# Refining an Antibody Fv Against an MmcQ/YjbR Family DNA-Binding Protein

## The starting design and how it sits

The target is an MmcQ/YjbR family DNA-binding protein from an unclassified Leucobacter. The binder is an antibody Fv, numbered sequentially along each chain. Structures and effects alike are computed, not measured: each effect reported here rests on how a structure prediction model rated the interface.

Target sequence: MTANTLRELITIPWLDELVVKLPGAVTFVKPEWDAYILAVGTKQFARLGEDGEGVPSITLKGDPHENEALRQAYPEVVPGYYSHKVHWNTIRFVPDATIPEERVRELIEHAYEIVFGSLSKKLQAELSRDSAT

Starting design: VH: EVQLVESGGSVVQPGRALRLSCAASGITISNALNYWVRQAPGKGLEWLGVIVGRGSRTYYADSVKGRFTISRDNSKNTLYLQMNSLRIEDTAVYYCAKLEFVELLDDDLEEVWGQGTTVTVSS VL: QSVLTQPRSVSGSPGQSVTISCTGTSSDFGDDTLISWYQQHPGKAPKFMIYDTSKRASGVPDRFSGSKSGNTASLIISGLQAEDEADYYCSSARSLISAVFGGGTQLTVL

In the starting model, the heavy chain covers the target's strands and the light chain sits nearer its helices. In heavy-chain CDR-H3, Phe101 packed on target Phe28, Ile37, Ala39 and Gln44, Leu104 on Trp33, Arg47 and Tyr82, and Leu105 on Tyr82 and Trp88. Heavy-chain Glu100 formed a salt bridge with target Lys30. From the light chain, Arg94 paired with target Glu126, and Leu96 packed on Thr42.

## Trial 1: heavy-chain L33Y and F101H

Leu33 in CDR-H1 packed on target Phe28. Phe101 filled a largely greasy patch and also made a backbone hydrogen bond to Lys30. Once L33Y and F101H were introduced, the binder became a much weaker one by prediction, and the incumbent stayed. The model settled on no reliable pose, so there are no new contacts to read. Histidine's greater polarity may suit that patch poorly, but the two changes were not separated.

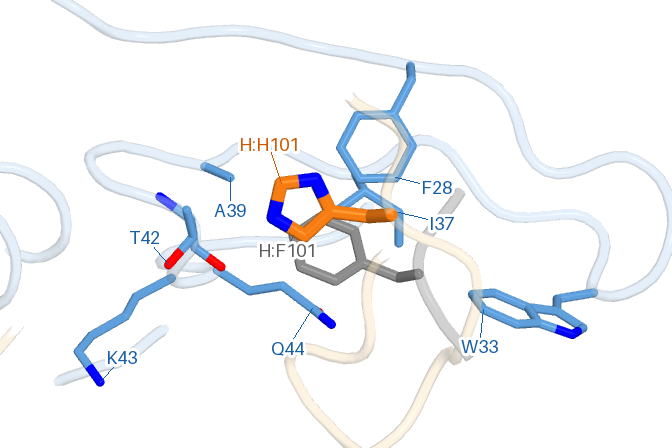
Heavy-chain F101H near target Phe28, Trp33, Ile37 and Gln44, with the old side chain in gray, the new one in orange and the target's residues in blue. The close-ups each come from a single predicted structure, whose polar contacts are dashed; the description keeps to bonds found in a majority of the models.

## Trial 2: heavy-chain G53Q and light-chain D32L

Gly53 in CDR-H2 only brushed target Thr27, and light-chain Asp32 lay at the edge of Thr42, Leu119, Ser120 and Leu123. The binding of the G53Q and D32L variant was predicted to be about on par with that of the incumbent, which was kept. Gln53 gained a hydrogen bond to the backbone of target Phe28 and packed on its ring, while light-chain Leu32 held no steady contact. The new contacts perhaps added little because both sites are peripheral.

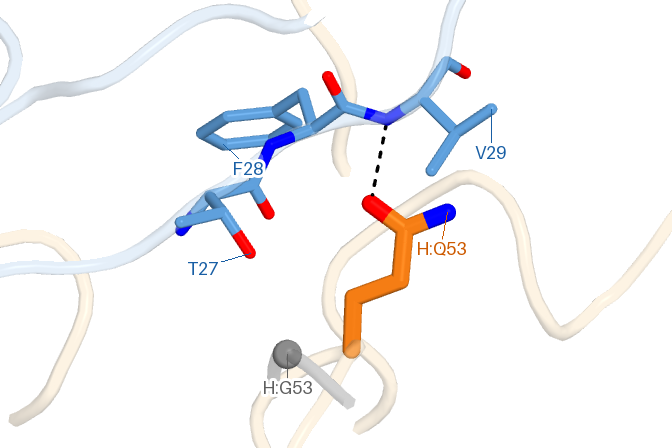
Heavy-chain G53Q near target Thr27, Phe28 and Val29.

## Trial 3: heavy-chain D107T and light-chain D32Y

Heavy-chain Asp107 packed on target Lys43 and hydrogen-bonded to the backbone of Gln44. Light-chain Asp32 again made only marginal contacts. With D107T and D32Y in place, predicted binding fell, and neither change was carried forward. No dependable pose emerged. Threonine removes a negative charge beside Lys43, a plausible cost, though D32Y may share the blame.

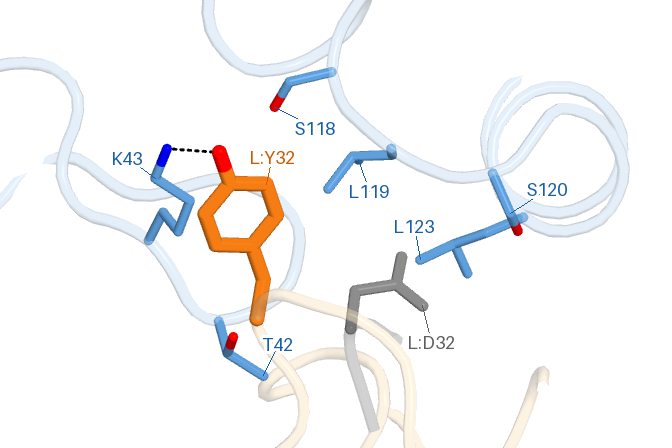
Light-chain D32Y near target Thr42, Lys43, Leu119 and Leu123.

## Trial 4: heavy-chain L105E and light-chain S95V

Leu105 packed on target Tyr82 and Trp88, and light-chain Ser95 on Gly41. For L105E with S95V, the model expected a binder roughly level with the incumbent, which stayed. Glu105 merely grazed Tyr82 and Ser83, Val95 made only slight contacts, and heavy-chain Arg57 lost its hydrogen bond to the backbone of Ala25. The contacts do not explain why so much lost packing cost so little.

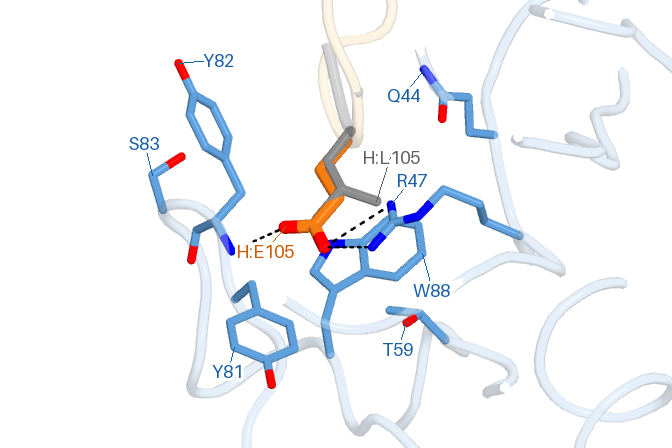
Heavy-chain L105E near target Arg47, Tyr82, Ser83 and Trp88.

## Trial 5: heavy-chain R57Y, Y59F, V102E and L105H

Arg57 hydrogen-bonded to the backbone of target Ala25, Tyr59 lay near Asp130, Val102 near Trp33, and Leu105 packed on Tyr82 and Trp88. The model output for this set was severely impaired binding, and the incumbent was retained. With no trustworthy pose and four changes at once, the cause cannot be assigned. Losing Arg57's polar contact is one candidate.

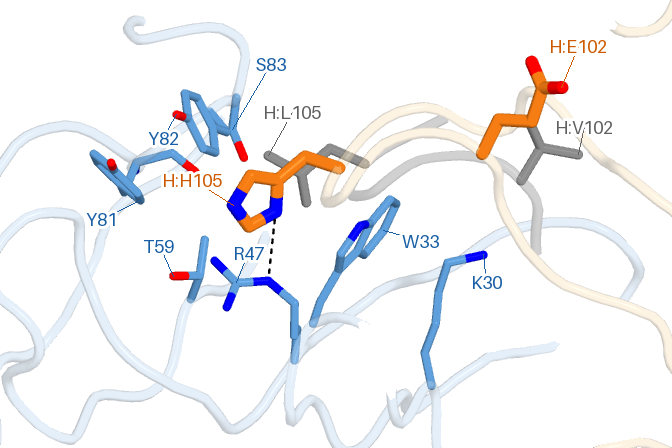
Heavy-chain V102E and L105H near target Lys30, Trp33, Arg47 and Tyr82.

## Trial 6: heavy-chain A32L

Ala32 in CDR-H1 barely reached target Phe28. Once A32L was introduced, the binder became a tighter one by prediction, and Leu32 was carried forward. The new side chain packed on Phe28 and the whole pose shifted. Phe101 gained contacts with Trp33 and Lys43 but lost its hydrogen bond to Lys30, and Asn31 lost its contacts with Val29. A larger greasy side chain against an aromatic ring probably helped, although the shift in pose blurs the accounting.

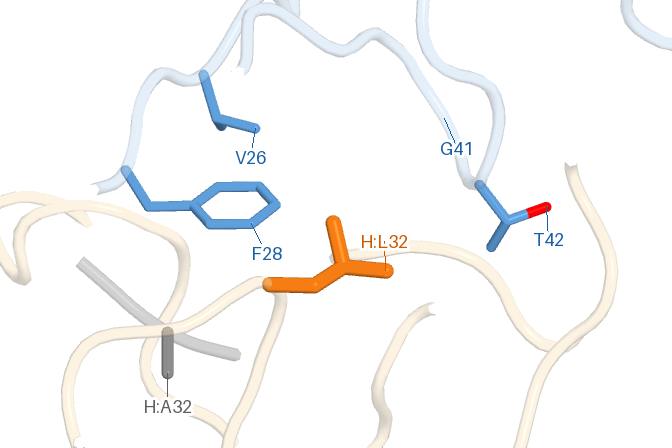
Heavy-chain A32L near target Val26, Phe28, Gly41 and Thr42, with the old binder laid onto the new pose.

## Trial 7: heavy-chain Y59G, E103D, L104F and L105P

In the shifted pose, Tyr59 packed on target Asp130, and Glu103 made a backbone hydrogen bond to Gln44. Leu104 packed on Trp33, Arg47 and Tyr82, while Leu105 covered Arg47, Thr59 and Trp88. The binding of this four-change variant was predicted to be stronger than the incumbent's, and all four were carried forward. Phe104 now spread over Trp33, Ile37, Gln44, Ala46, Arg47, Thr59 and Trp88. Pro105 kept only Trp88, Asp103 kept its hydrogen bond, and Gly59 touched nothing steadily. The broad aromatic surface of Phe104 is the likeliest contributor, but the set was tested only together.

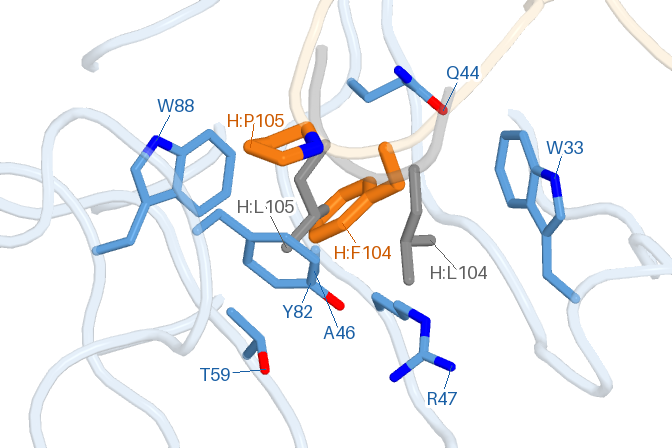
Heavy-chain L104F and L105P near target Trp33, Arg47, Tyr82 and Trp88.

## Trial 8: heavy-chain D103E

Asp103 contacted target Gln44 through its backbone. With D103E in place, predicted binding stayed about level, so Asp103 remained. Glu103 made the same backbone hydrogen bond, although Asp107 lost a side-chain one to Gln44. Where the backbone does the work and the charge is unchanged, an extra carbon would be expected to matter little.

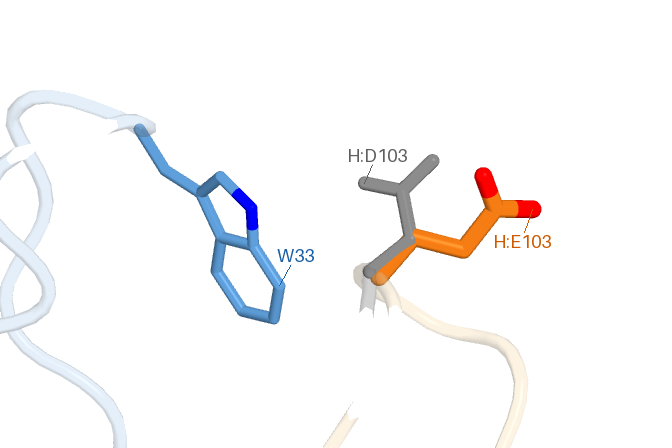
Heavy-chain D103E near target Trp33.

## Trial 9: heavy-chain L32Y, P105V and L109V, light-chain S95R

Leu32 now only skimmed target Gly41 and Thr42, Pro105 packed on Trp88, and Leu109 on Thr42. Light-chain Ser95 sat near Lys122 and Glu126. The model rated this variant far looser than the incumbent, which was kept. No reliable pose was found. Arg95 would bring positive charge near Lys122, but any of the four could be responsible.

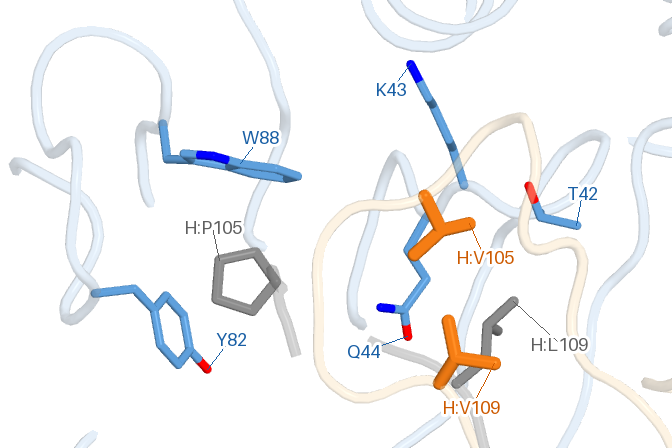
Heavy-chain P105V and L109V near target Thr42, Gln44, Tyr82 and Trp88, with the variant laid onto the earlier design's pose.

## Trial 10: heavy-chain N31D, L32G and F104L, light-chain R94A

Asn31 packed on target Phe28, Leu32 lay near Gly41 and Thr42, and Phe104 covered the Trp33 to Trp88 patch. Light-chain Arg94 made a backbone hydrogen bond to Lys122. Model output for the set was badly impaired binding, and nothing was carried forward. The pose could not be trusted. Three of the changes shrink side chains, so lost packing is a reasonable suspicion.

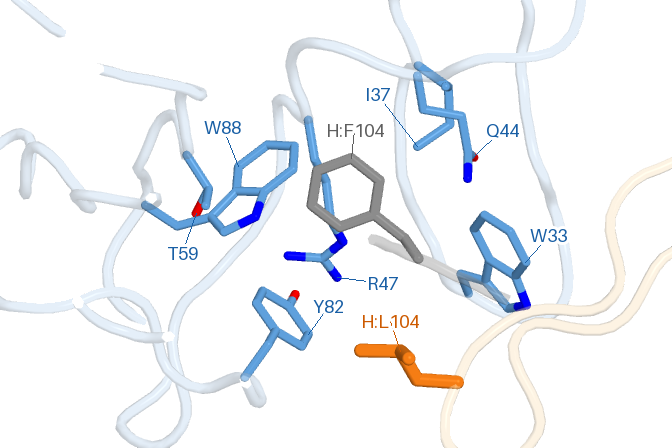
Heavy-chain F104L near target Trp33, Ile37, Arg47 and Trp88, with the variant laid onto the earlier design's pose.

## Trial 11: heavy-chain T28S, N31I, F101Y and F104Y

Thr28 hydrogen-bonded to the backbone of target Val29, and Asn31 packed on Phe28. Phe101 and Phe104 filled the two main patches. Once these changes were introduced, the binder became a far weaker one by prediction, and the incumbent stayed. Again no pose could be relied on. The added tyrosine hydroxyls may fit poorly where phenylalanine was packed, though this remains unisolated.

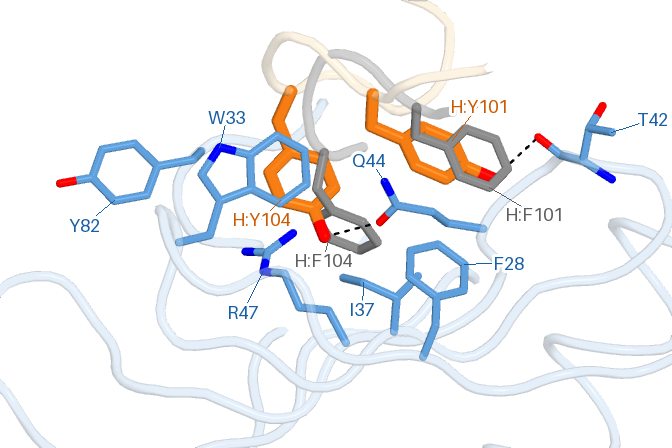
Heavy-chain F101Y and F104Y near target Phe28, Trp33, Gln44 and Arg47.

## Trial 12: heavy-chain G26L, S56R and L109V, light-chain L96S

Gly26 approached target Pro31 and Glu32, Ser56 approached Asp130, and Leu109 packed on Thr42. Light-chain Leu96 packed on Leu123 and made a backbone hydrogen bond to Glu126. The binding of this variant was predicted to be much weaker than the incumbent's, so it was set aside. No firm pose resulted. Serine would give up greasy contact with Leu123, one possible cost among four.

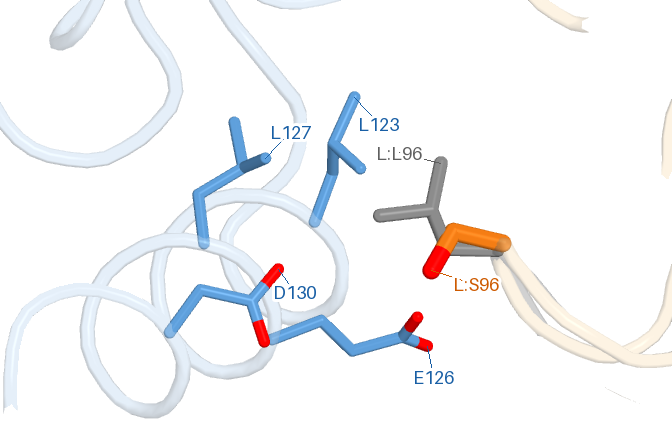
Light-chain L96S near target Leu123, Glu126, Leu127 and Asp130, with the variant laid onto the earlier design's pose.

## Trial 13: heavy-chain N31G and L33P

Asn31 packed on target Phe28, while Leu33 no longer had a steady contact. With N31G and L33P in place, predicted binding rose, and both were carried forward. Gly31 barely met Val26 and Phe28, and Pro33 met nothing. Arg57 gained a hydrogen bond to the backbone of Glu126, while light-chain Leu96 lost Leu123. Direct contacts do not account for the gain. Glycine and proline may have altered the loop's shape, but that is conjecture.

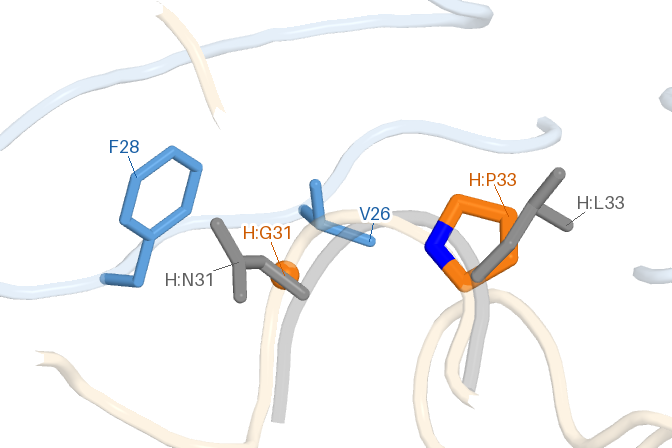
Heavy-chain N31G and L33P near target Val26 and Phe28.

## Trial 14: heavy-chain T28I, R57Y and D107N, light-chain L96F

Thr28 hydrogen-bonded to the backbone of target Val29 and Arg57 to that of Glu126. Asp107 packed on Lys43 and bonded to Gln44, and light-chain Leu96 packed on Glu126 and Leu127. The model expected a far looser binder than the incumbent, which stayed. The hydrogen bonds of Thr28 and Arg57 vanished, and Phe96 moved to Gly41 and Thr42. Asn107 kept its listed contacts, so the lost polar contacts elsewhere are the likelier problem.

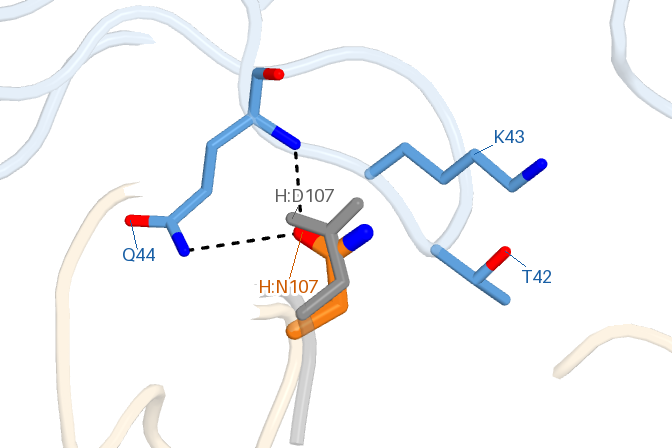
Heavy-chain D107N near target Thr42, Lys43 and Gln44.

## Trial 15: heavy-chain F104L and D106Y

Phe104 packed on target Trp33, Gln44, Ala46, Arg47, Thr59 and Trp88, and Asp106 made a backbone hydrogen bond to Gln44. Model output for the pair was strongly impaired binding, and neither was kept. Leu104 reached only Trp33, Arg47 and Tyr82. Tyr106 retained its hydrogen bond, but Pro105 lost Trp88 and Leu109 lost Thr42. The smaller side chain at 104 probably covered less of the patch.

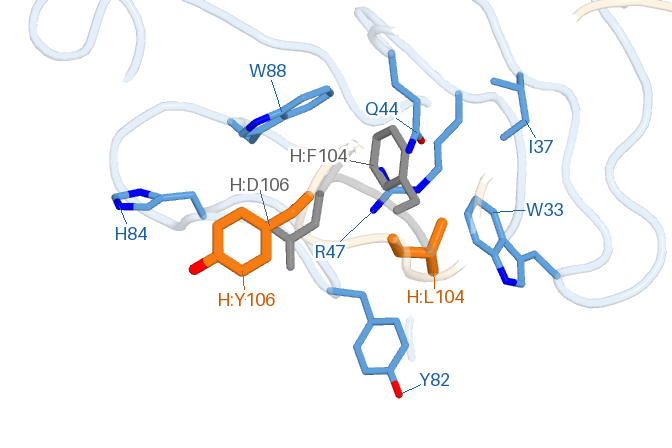
Heavy-chain F104L and D106Y near target Trp33, Arg47, Tyr82 and Trp88.

## Trial 16: heavy-chain L99A, F104L, D106E and D107R

Leu99 grazed target Thr42, Phe104 and Asp106 made the contacts just described, and Asp107 sat against Lys43 and Gln44. Once these changes were introduced, the binder became a much weaker one by prediction, and the incumbent held. Leu104 kept Trp33 and Arg47, Glu106 lost its hydrogen bond, and Arg107 lay close to Lys43. Putting two positive charges together there was probably unfavorable.

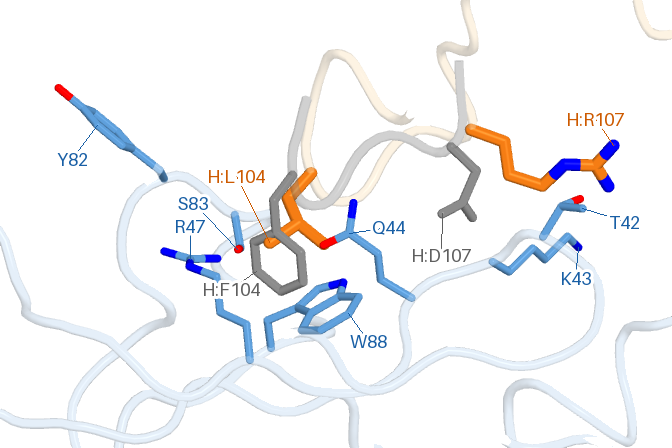
Heavy-chain F104L and D107R near target Lys43, Gln44, Arg47 and Trp88.

## Trial 17: heavy-chain F104L

This trial changed Phe104, with its broad contacts from target Trp33 to Trp88, on its own. The binding of the F104L variant was predicted to be weaker than the incumbent's, and Phe104 stayed. Leu104 packed on Trp33, Arg47 and Tyr82. The backbone hydrogen bonds of Asp103 and Asp106 to Gln44 disappeared, as did Pro105's contact with Trp88. The loss of aromatic surface is the simplest explanation.

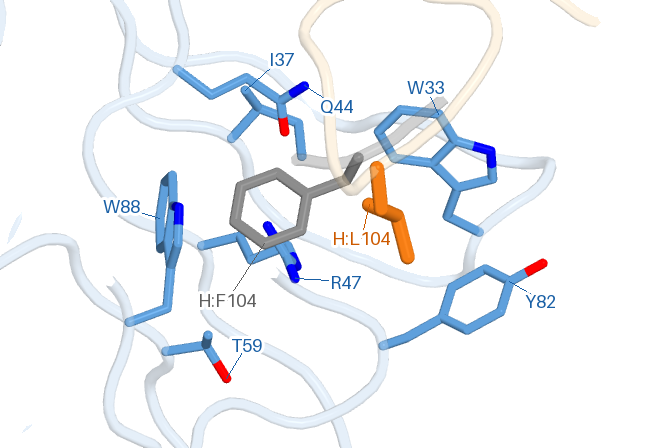
Heavy-chain F104L near target Trp33, Gln44, Arg47 and Trp88.

## The best design

The best design overall was the incumbent from trial 13, predicted to bind far more strongly than the starting design. It carries heavy-chain N31G, A32L, L33P, Y59G, E103D, L104F and L105P; its light chain is unchanged.

Final design: VH: EVQLVESGGSVVQPGRALRLSCAASGITISGLPNYWVRQAPGKGLEWLGVIVGRGSRTGYADSVKGRFTISRDNSKNTLYLQMNSLRIEDTAVYYCAKLEFVDFPDDDLEEVWGQGTTVTVSS VL: QSVLTQPRSVSGSPGQSVTISCTGTSSDFGDDTLISWYQQHPGKAPKFMIYDTSKRASGVPDRFSGSKSGNTASLIISGLQAEDEADYYCSSARSLISAVFGGGTQLTVL

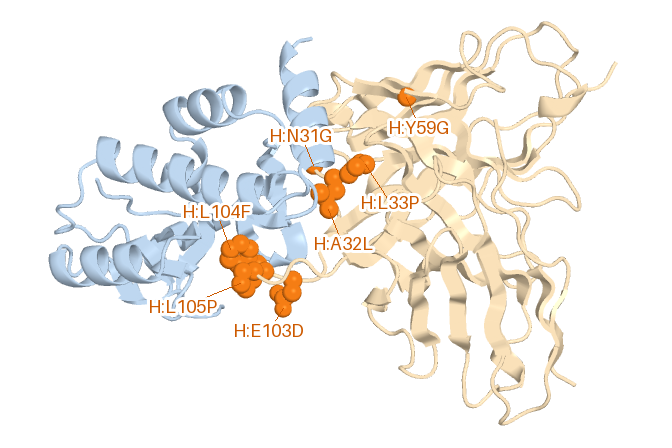
The whole final complex, with the target in pale blue, the binder in pale orange and the side chains that differ from the start as orange spheres.

## What this target wants from a binder

The predictions favor a heavy-chain CDR-H3 that lays two phenylalanines on the target's strands. Position 104 has the clearest evidence: reverting Phe to Leu weakened predicted binding even alone. Phe101 covers target Phe28, Ala39 and Gln44, and the variants with His or Tyr there fared badly, though always alongside other changes.

Next to target Lys43, an acidic residue at heavy-chain 107 looks best. Variants with Thr, Asn or Arg there all scored worse, but never in isolation, and Arg places like charges together. Position 103 tolerates Asp or Glu, since its backbone makes the contact.

In CDR-H1, Leu32 improved on Ala by itself, while Gly31 and Pro33 helped only as a tested pair. Arg57 is worth keeping for its hydrogen bond to the target's backbone; both sets that replaced it with Tyr did poorly. On the light chain, Leu96 seems a sensible greasy contact for the helix around Glu126 and Leu127, with Ser and Phe appearing only in failing sets.

What the predictions advise against is trimming or adding polarity to the aromatic contacts, and placing positive charge beside Lys43.